Interviewer: The target is a PilZ domain-containing protein, possibly a single domain of it: MPLNMDQDTKTNGSREHAFEKFSIDRPGKIIFVGHHLSTKTSFRCLIRSISLHGAELEVSPHLPVPNNFFLEILGIHDDIGCTVIRREEEKVTVGFNMLIDAEFLHHVIRLNFETSH

The starting design is a 70-residue helical minibinder: SEKEKEEQLENAIRNFEYMKKKKGKKKERVYREFKNMYDKSYEKKGKSGDKKVQELLEEFKKKIEEYIKQ

Modelled complex:
Amino acid sequence: MPLNMDQDTKTNGSREHAFEKFSIDRPGKIIFVGHHLSTKTSFRCLIRSISLHGAELEVSPHLPVPNNFFLEILGIHDDIGCTVIRREEEKVTVGFNMLIDAEFLHHVIRLNFETSH
Amino acid sequence: SEKEKEEQLENAIRNFEYMKKKKGKKKERVYREFKNMYDKSYEKKGKSGDKKVQELLEEFKKKIEEYIKQ
Repeated sequence: MPLNMDQDTKTNGSREHAFEKFSIDRPGKIIFVGHHLSTKTSFRCLIRSISLHGAELEVSPHLPVPNNFFLEILGIHDDIGCTVIRREEEKVTVGFNMLIDAEFLHHVIRLNFETSH
Repeated sequence: SEKEKEEQLENAIRNFEYMKKKKGKKKERVYREFKNMYDKSYEKKGKSGDKKVQELLEEFKKKIEEYIKQ
């Protein structure tokens, strides 16, 4: 669970707290259709934070993550279209191509929390 | 590089073609996903690309817009 949620700040001078981020520790997959044979390719990743806007992922620094892909979160059937904002070694910051629903986000957080029990 | 841009665009087009045929996906969701991806990832970058990249961008945009009209 994220301990540092920007929505808790009392200042209204910044819009950054409107994009509440939740720290999680949930396995996922980066999915795309590769050049060869039209076969789906997937890279394992770990979702370290998630918001309505995007996520921070950890993935092996040597894997060639494409600029656009679909994120699959363990236990959830819908894929989320993603665009890479920044890559710093194993850390991949993505924006979602469409905002996810608050109910979907809550579901992801709930799954992560319940698995920890 | 220009070759990397071409390959990324070709990959994006293949992802689109695959998702158009995937059962259980609503057309409007597929359209919105790829339209948003195109707008975020490629529209601005293509203005600085070579002619092959620009041709691929036009093709991709056309495919996306025609898909929603079907």

Where is the site?

Designer: It spans target strands bearing Val33, Asn68 and Phe70, and loops bearing Asn67, Asp78, Asp79, Asn97 and Met98. All structures and binding effects here are computed predictions, not experimental findings.

Interviewer: Would p.Asn36Tyr, in the binder's helix 2, make it better?

Designer: Probably not; predicted binding is worse. Neither the start nor this variant docks reliably, so contacts cannot explain why.

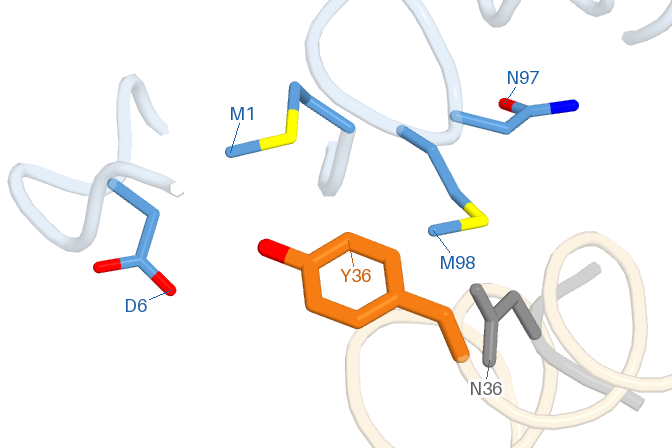
Mutation p.Asn36Tyr, with the old side chain gray, the new one orange, and target Met1, Asp6, Asn97 and Met98 blue. Here and below, any dashes link polar atoms that lie close in one sampled model; a bond that most other predictions lack is treated as absent in the text.

Interviewer: After p.Gln8Phe and p.Asn15Gln in helix 1, plus p.Lys40Arg and p.Ser41Arg in helix 2, does it attach better?

Designer: No, it is predicted to attach about as before. Even with an added aromatic ring and longer polar side chains, its placement remains uncertain.

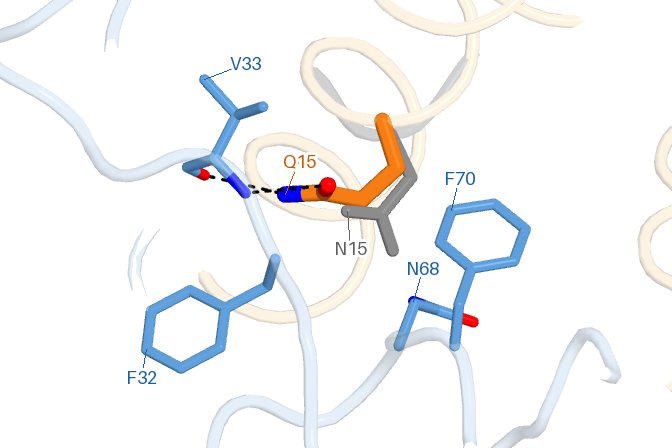
Mutation p.Asn15Gln near target Phe32, Val33, Asn68 and Phe70, with the old binder overlaid on the new pose.

Interviewer: Does p.Gln8Met hurt binding?

Designer: No, modelled binding is essentially unchanged. Swapping the amide for a hydrophobic chain brings no settled docking.

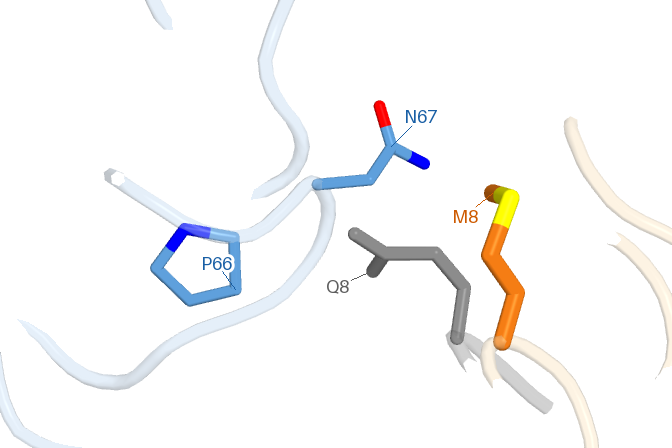
Mutation p.Gln8Met near target Pro66 and Asn67.

Interviewer: Sort the loop mutation p.Asp50Asn: stronger, weaker or no change?

Designer: No change is predicted. It removes a negative charge, but the new asparagine makes no lasting contact with the target.

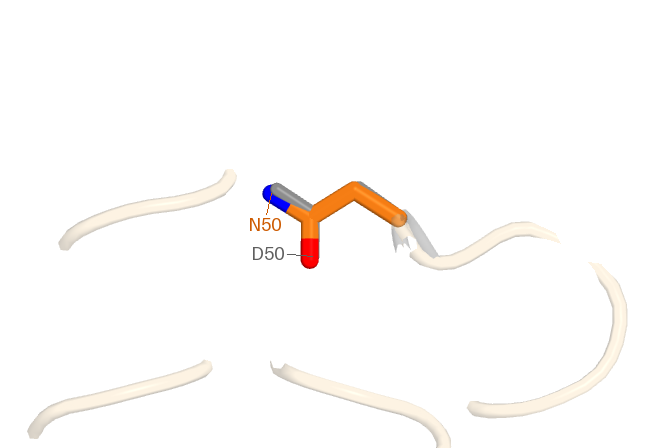
Mutation p.Asp50Asn, with the old binder overlaid on the new pose and no target residue close enough to draw.

Interviewer: Does p.Lys45Phe, also in a loop, outperform the start?

Designer: No, computed performance is on par, and the binding geometry is still unresolved. The start remains the current lead.

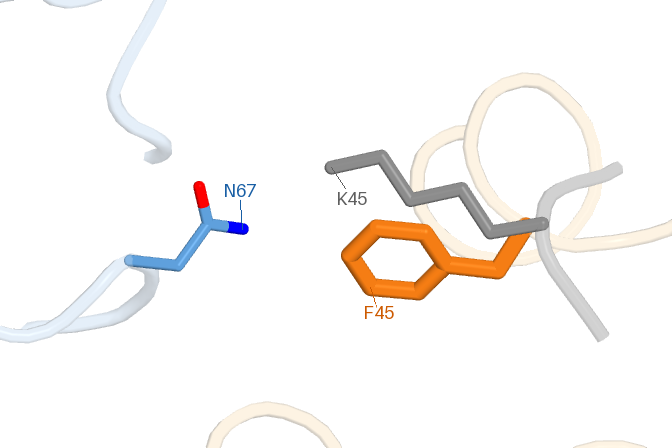
Mutation p.Lys45Phe near target Asn67.

Interviewer: Would p.Met19Arg, in helix 1, make the binder better?

Designer: Probably, yes; the predicted gain is large. Where the methionine design has no clear placement, Arg19 lies against target Phe70 and forms a salt bridge with target Asp79. Arginine keeps a long stem for packing and adds a positive tip, which plausibly anchors the binder. This becomes the current lead.

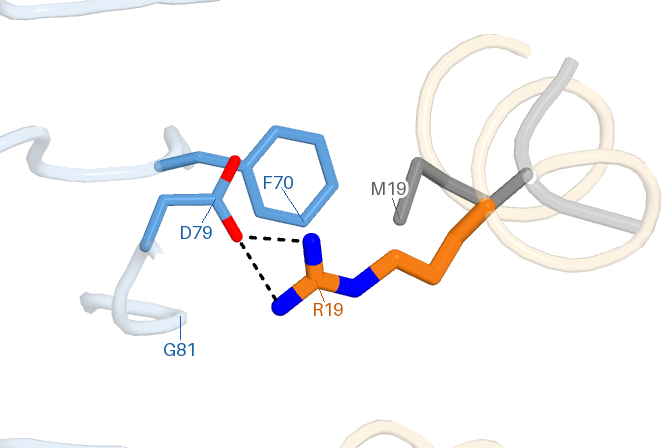
Mutation p.Met19Arg near target Phe70, Asp79 and Gly81.

Interviewer: With p.Arg14Leu in helix 1 and p.Lys22Arg in a loop, does it attach better?

Designer: No, it is predicted to attach less well. Arg14 hydrogen-bonds to the backbone of target Val33 and Gly34 and rests against both and His35; leucine keeps only the Val33 packing. Binder Glu10 picks up His35, while Gln8 loses its bond to target Asn67. Either residue at 22 pairs with target Asp79, so losing Arg14 is the likelier cause.

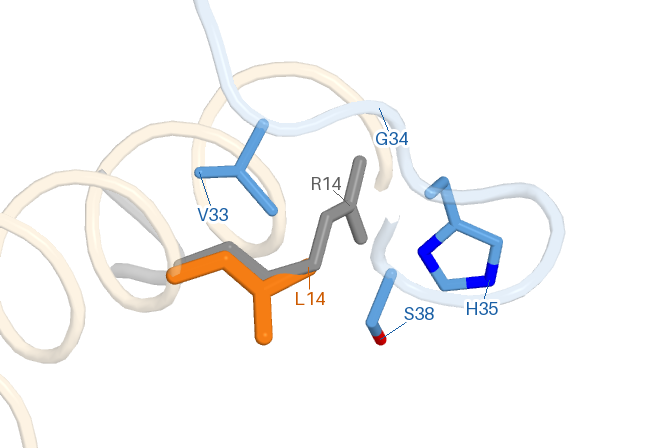
Mutation p.Arg14Leu near target Val33, Gly34, His35 and Ser38.

Interviewer: Does combining p.Arg19Lys, p.Arg29Tyr, p.Ser41Arg and p.Glu58Lys hurt binding?

Designer: Yes, predicted binding suffers greatly. Lys19 retains target Phe70 and Asp79. In helix 2, Tyr29 keeps target Met98 but loses the Asp78 salt bridge, and Arg41 leans on target Thr83, which serine only grazes. Position 58, in helix 3, stays off the interface. Contacts around target Asn67 and Asn68 also shift, and no single change clearly explains the drop.

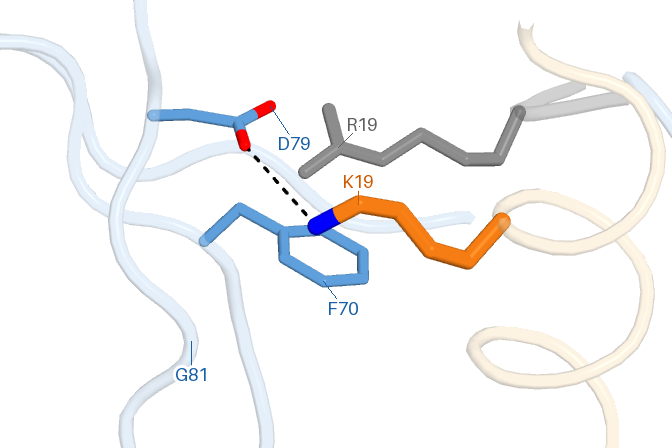
Mutation p.Arg19Lys near target Phe70, Asp79 and Gly81.

Interviewer: Sort the variant with p.Arg14Ala, p.Arg19Asn, p.Glu33Gln and p.Phe34Ser: stronger, weaker or unchanged?

Designer: Much weaker in the prediction, with no dependable docking. Both helix 1 arginines go. So do Glu33, which bonds to target Gly81's backbone, and Phe34, which meets target Phe70, both in helix 2. The blame cannot be divided among them.

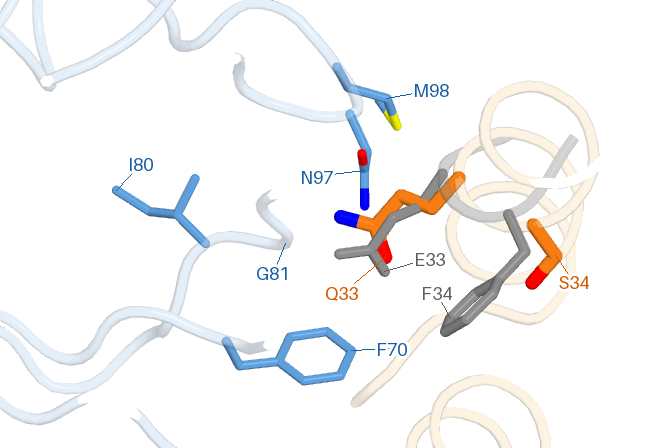
Mutations p.Glu33Gln and p.Phe34Ser near target Phe70, Ile80, Gly81, Asn97 and Met98.

Interviewer: Does p.Arg19Asn with p.Arg29Tyr outperform the current lead?

Designer: No, it is predicted to underperform badly, and its placement becomes uncertain. These neutral residues cannot replace the salt bridges to target Asp79 and Asp78, and asparagine is probably too short to cover Phe70.

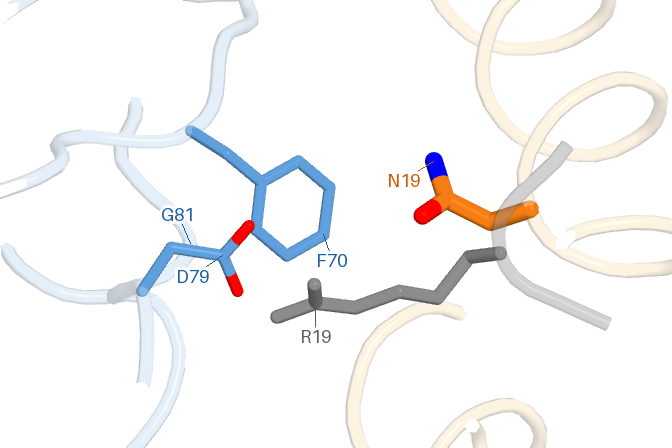
Mutation p.Arg19Asn near target Phe70, Asp79 and Gly81.

Interviewer: Would p.Gln8Val make the binder better?

Designer: Probably not; modelled binding is worse. Valine still touches target Asn67 but cannot make glutamine's hydrogen bond to its backbone, a plausible cost. Elsewhere, binder Asn11 shifts from target Val33 to Asn68, Met37 loses target Asn97, and Tyr42 loses its bond to Asn68.

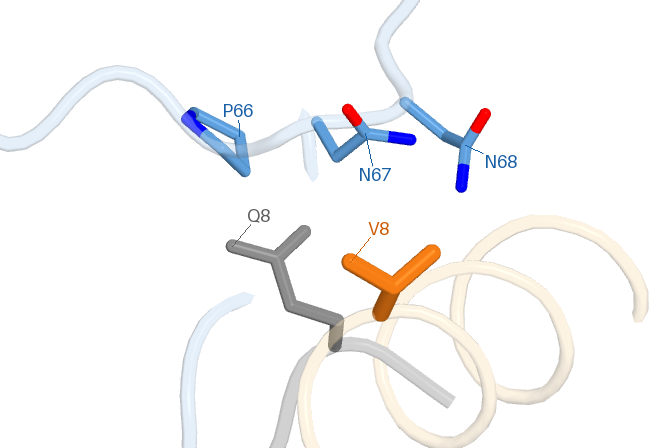
Mutation p.Gln8Val near target Pro66, Asn67 and Asn68.

Interviewer: After p.Asn15Phe and, in helix 2, p.Arg32Trp, does it attach better?

Designer: No, far less well by prediction. In the current lead, Asn15 bonds to the backbone of target Val33 and Asn68 and touches Phe70, while Arg32 lies on target Met98. The variant has no defined docking, perhaps because one or both rings are too bulky.

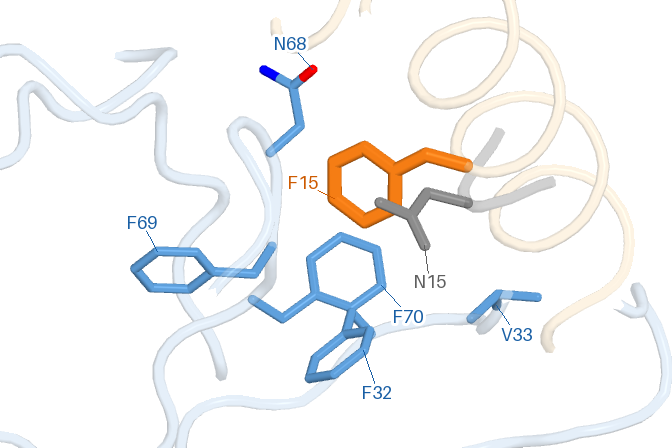
Mutation p.Asn15Phe near target Phe32, Val33, Asn68, Phe69 and Phe70.

Interviewer: Do p.Lys25Ala and p.Glu33Leu together hurt binding?

Designer: Yes, the predicted loss is severe, and docking becomes unreliable. Loop residue Lys25 pairs with target Asp78 and Asp79, and Glu33 meets target Gly81 and Met98. Nonpolar replacements can supply neither the salt bridges nor the Gly81 hydrogen bond; either loss may matter.

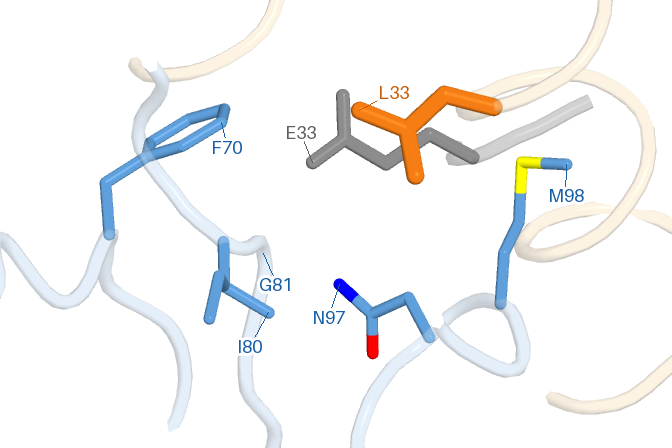
Mutation p.Glu33Leu near target Phe70, Ile80, Gly81, Asn97 and Met98.

Interviewer: Where does the combination of p.Glu6Ile, p.Asn15Leu, p.Lys23Pro and p.Arg29Tyr belong: stronger, weaker or unchanged?

Designer: It is predicted to be stronger, and becomes the current lead. Leu15 trades asparagine's hydrogen bonds for packing against target Phe32, Asn68, Phe69 and Phe70. Tyr29 keeps target Met98 but gives up Asp78, while Ile6 in helix 1 and Pro23 in a loop make no regular contact. Binder Asn11 switches from target Val33's backbone to Asn68's, and Gln8 loses its bond to target Asn67. Leucine's fit in this largely aromatic patch is a likely explanation, though it is not tested alone.

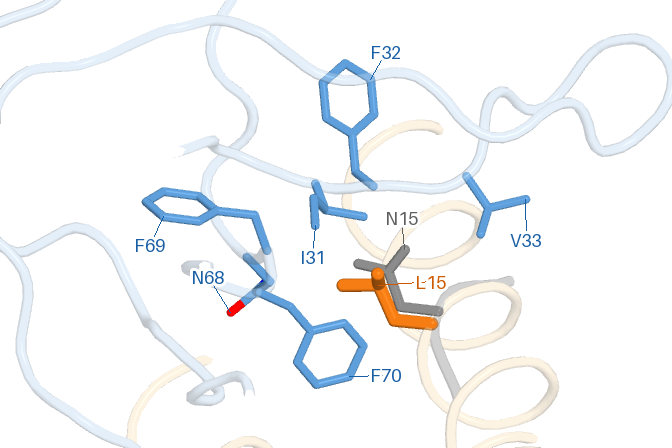
Mutation p.Asn15Leu near target Ile31, Phe32, Val33, Asn68, Phe69 and Phe70.

Interviewer: Is it fair to say that p.Gln8Asp with p.Asp39Asn outperforms the current lead?

Designer: Yes, it does in the prediction, and both mutations carry forward. Gln8 now merely touches target Asn67, whereas Asp8 also hydrogen-bonds to it, as suits a carboxylate facing an amide. Position 39, in helix 2, has no persistent contact either way, so Asp8 seems the likelier contributor.

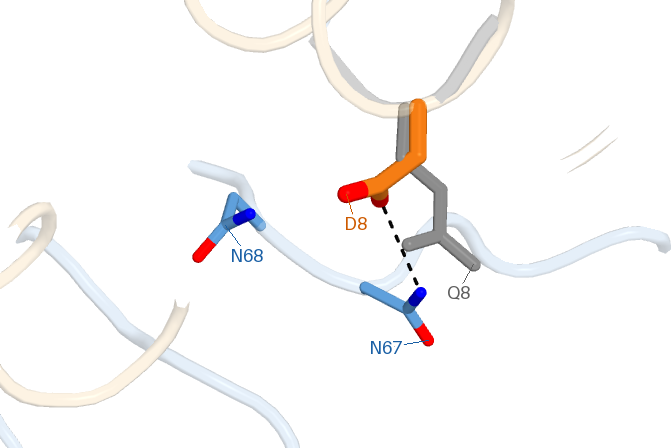
Mutation p.Gln8Asp near target Asn67 and Asn68.

Interviewer: Would p.Asp8Phe with p.Tyr29Arg make the binder better?

Designer: Probably not; predicted binding is far worse. Phe8 spreads over target Asn67, Asn68 and Thr83, and its backbone bonds to Asn68, but the Asn67 hydrogen bond disappears. Arg29 regains target Asp78 and leaves Met98. Binder Lys22 and Lys25 gain salt bridges to target Asp79, yet Arg19 loses its bond to that residue's backbone, and binder Lys40 loses target Thr83 and Asn97. The new contacts apparently fail to compensate.

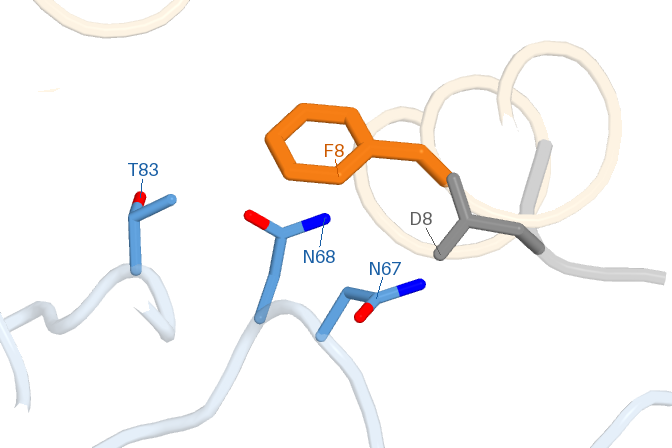
Mutation p.Asp8Phe near target Asn67, Asn68 and Thr83.

Interviewer: Which design is best overall?

Designer: The one carrying p.Glu6Ile, p.Gln8Asp, p.Asn15Leu, p.Met19Arg, p.Lys23Pro, p.Arg29Tyr and p.Asp39Asn. It has a confidently modelled interface and is predicted to bind far better than the start: SEKEKIEDLENAIRLFEYRKKKPGKKKEYVYREFKNMYNKSYEKKGKSGDKKVQELLEEFKKKIEEYIKQ

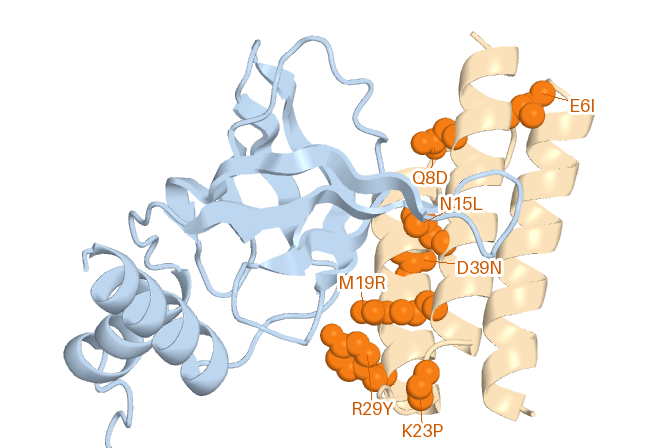
The final complex, with the target pale blue, the binder pale orange, and side chains that differ from the start as orange spheres.

Interviewer: What does this target want from a binder?

Designer: The predictions most clearly favor arginine at binder position 19, joining target Phe70 and Asp79. Combined mutations also suggest arginine at 14 for the target backbone at Val33 and Gly34, leucine at 15 for the aromatic patch, and a hydrogen-bonding residue such as aspartate at 8 for Asn67.

Beyond helix 1, the favored design places Lys25 by target Asp78, Glu33 at Gly81's backbone, Phe34 against Phe70, and Tyr29 and Arg32 on Met98. Once the binder is docked, the predictions argue against valine at 8 and, less certainly because other mutations accompany them, aromatic rings at 8, 15 or 32 and replacing the charged residues at 14, 19, 25 or 33.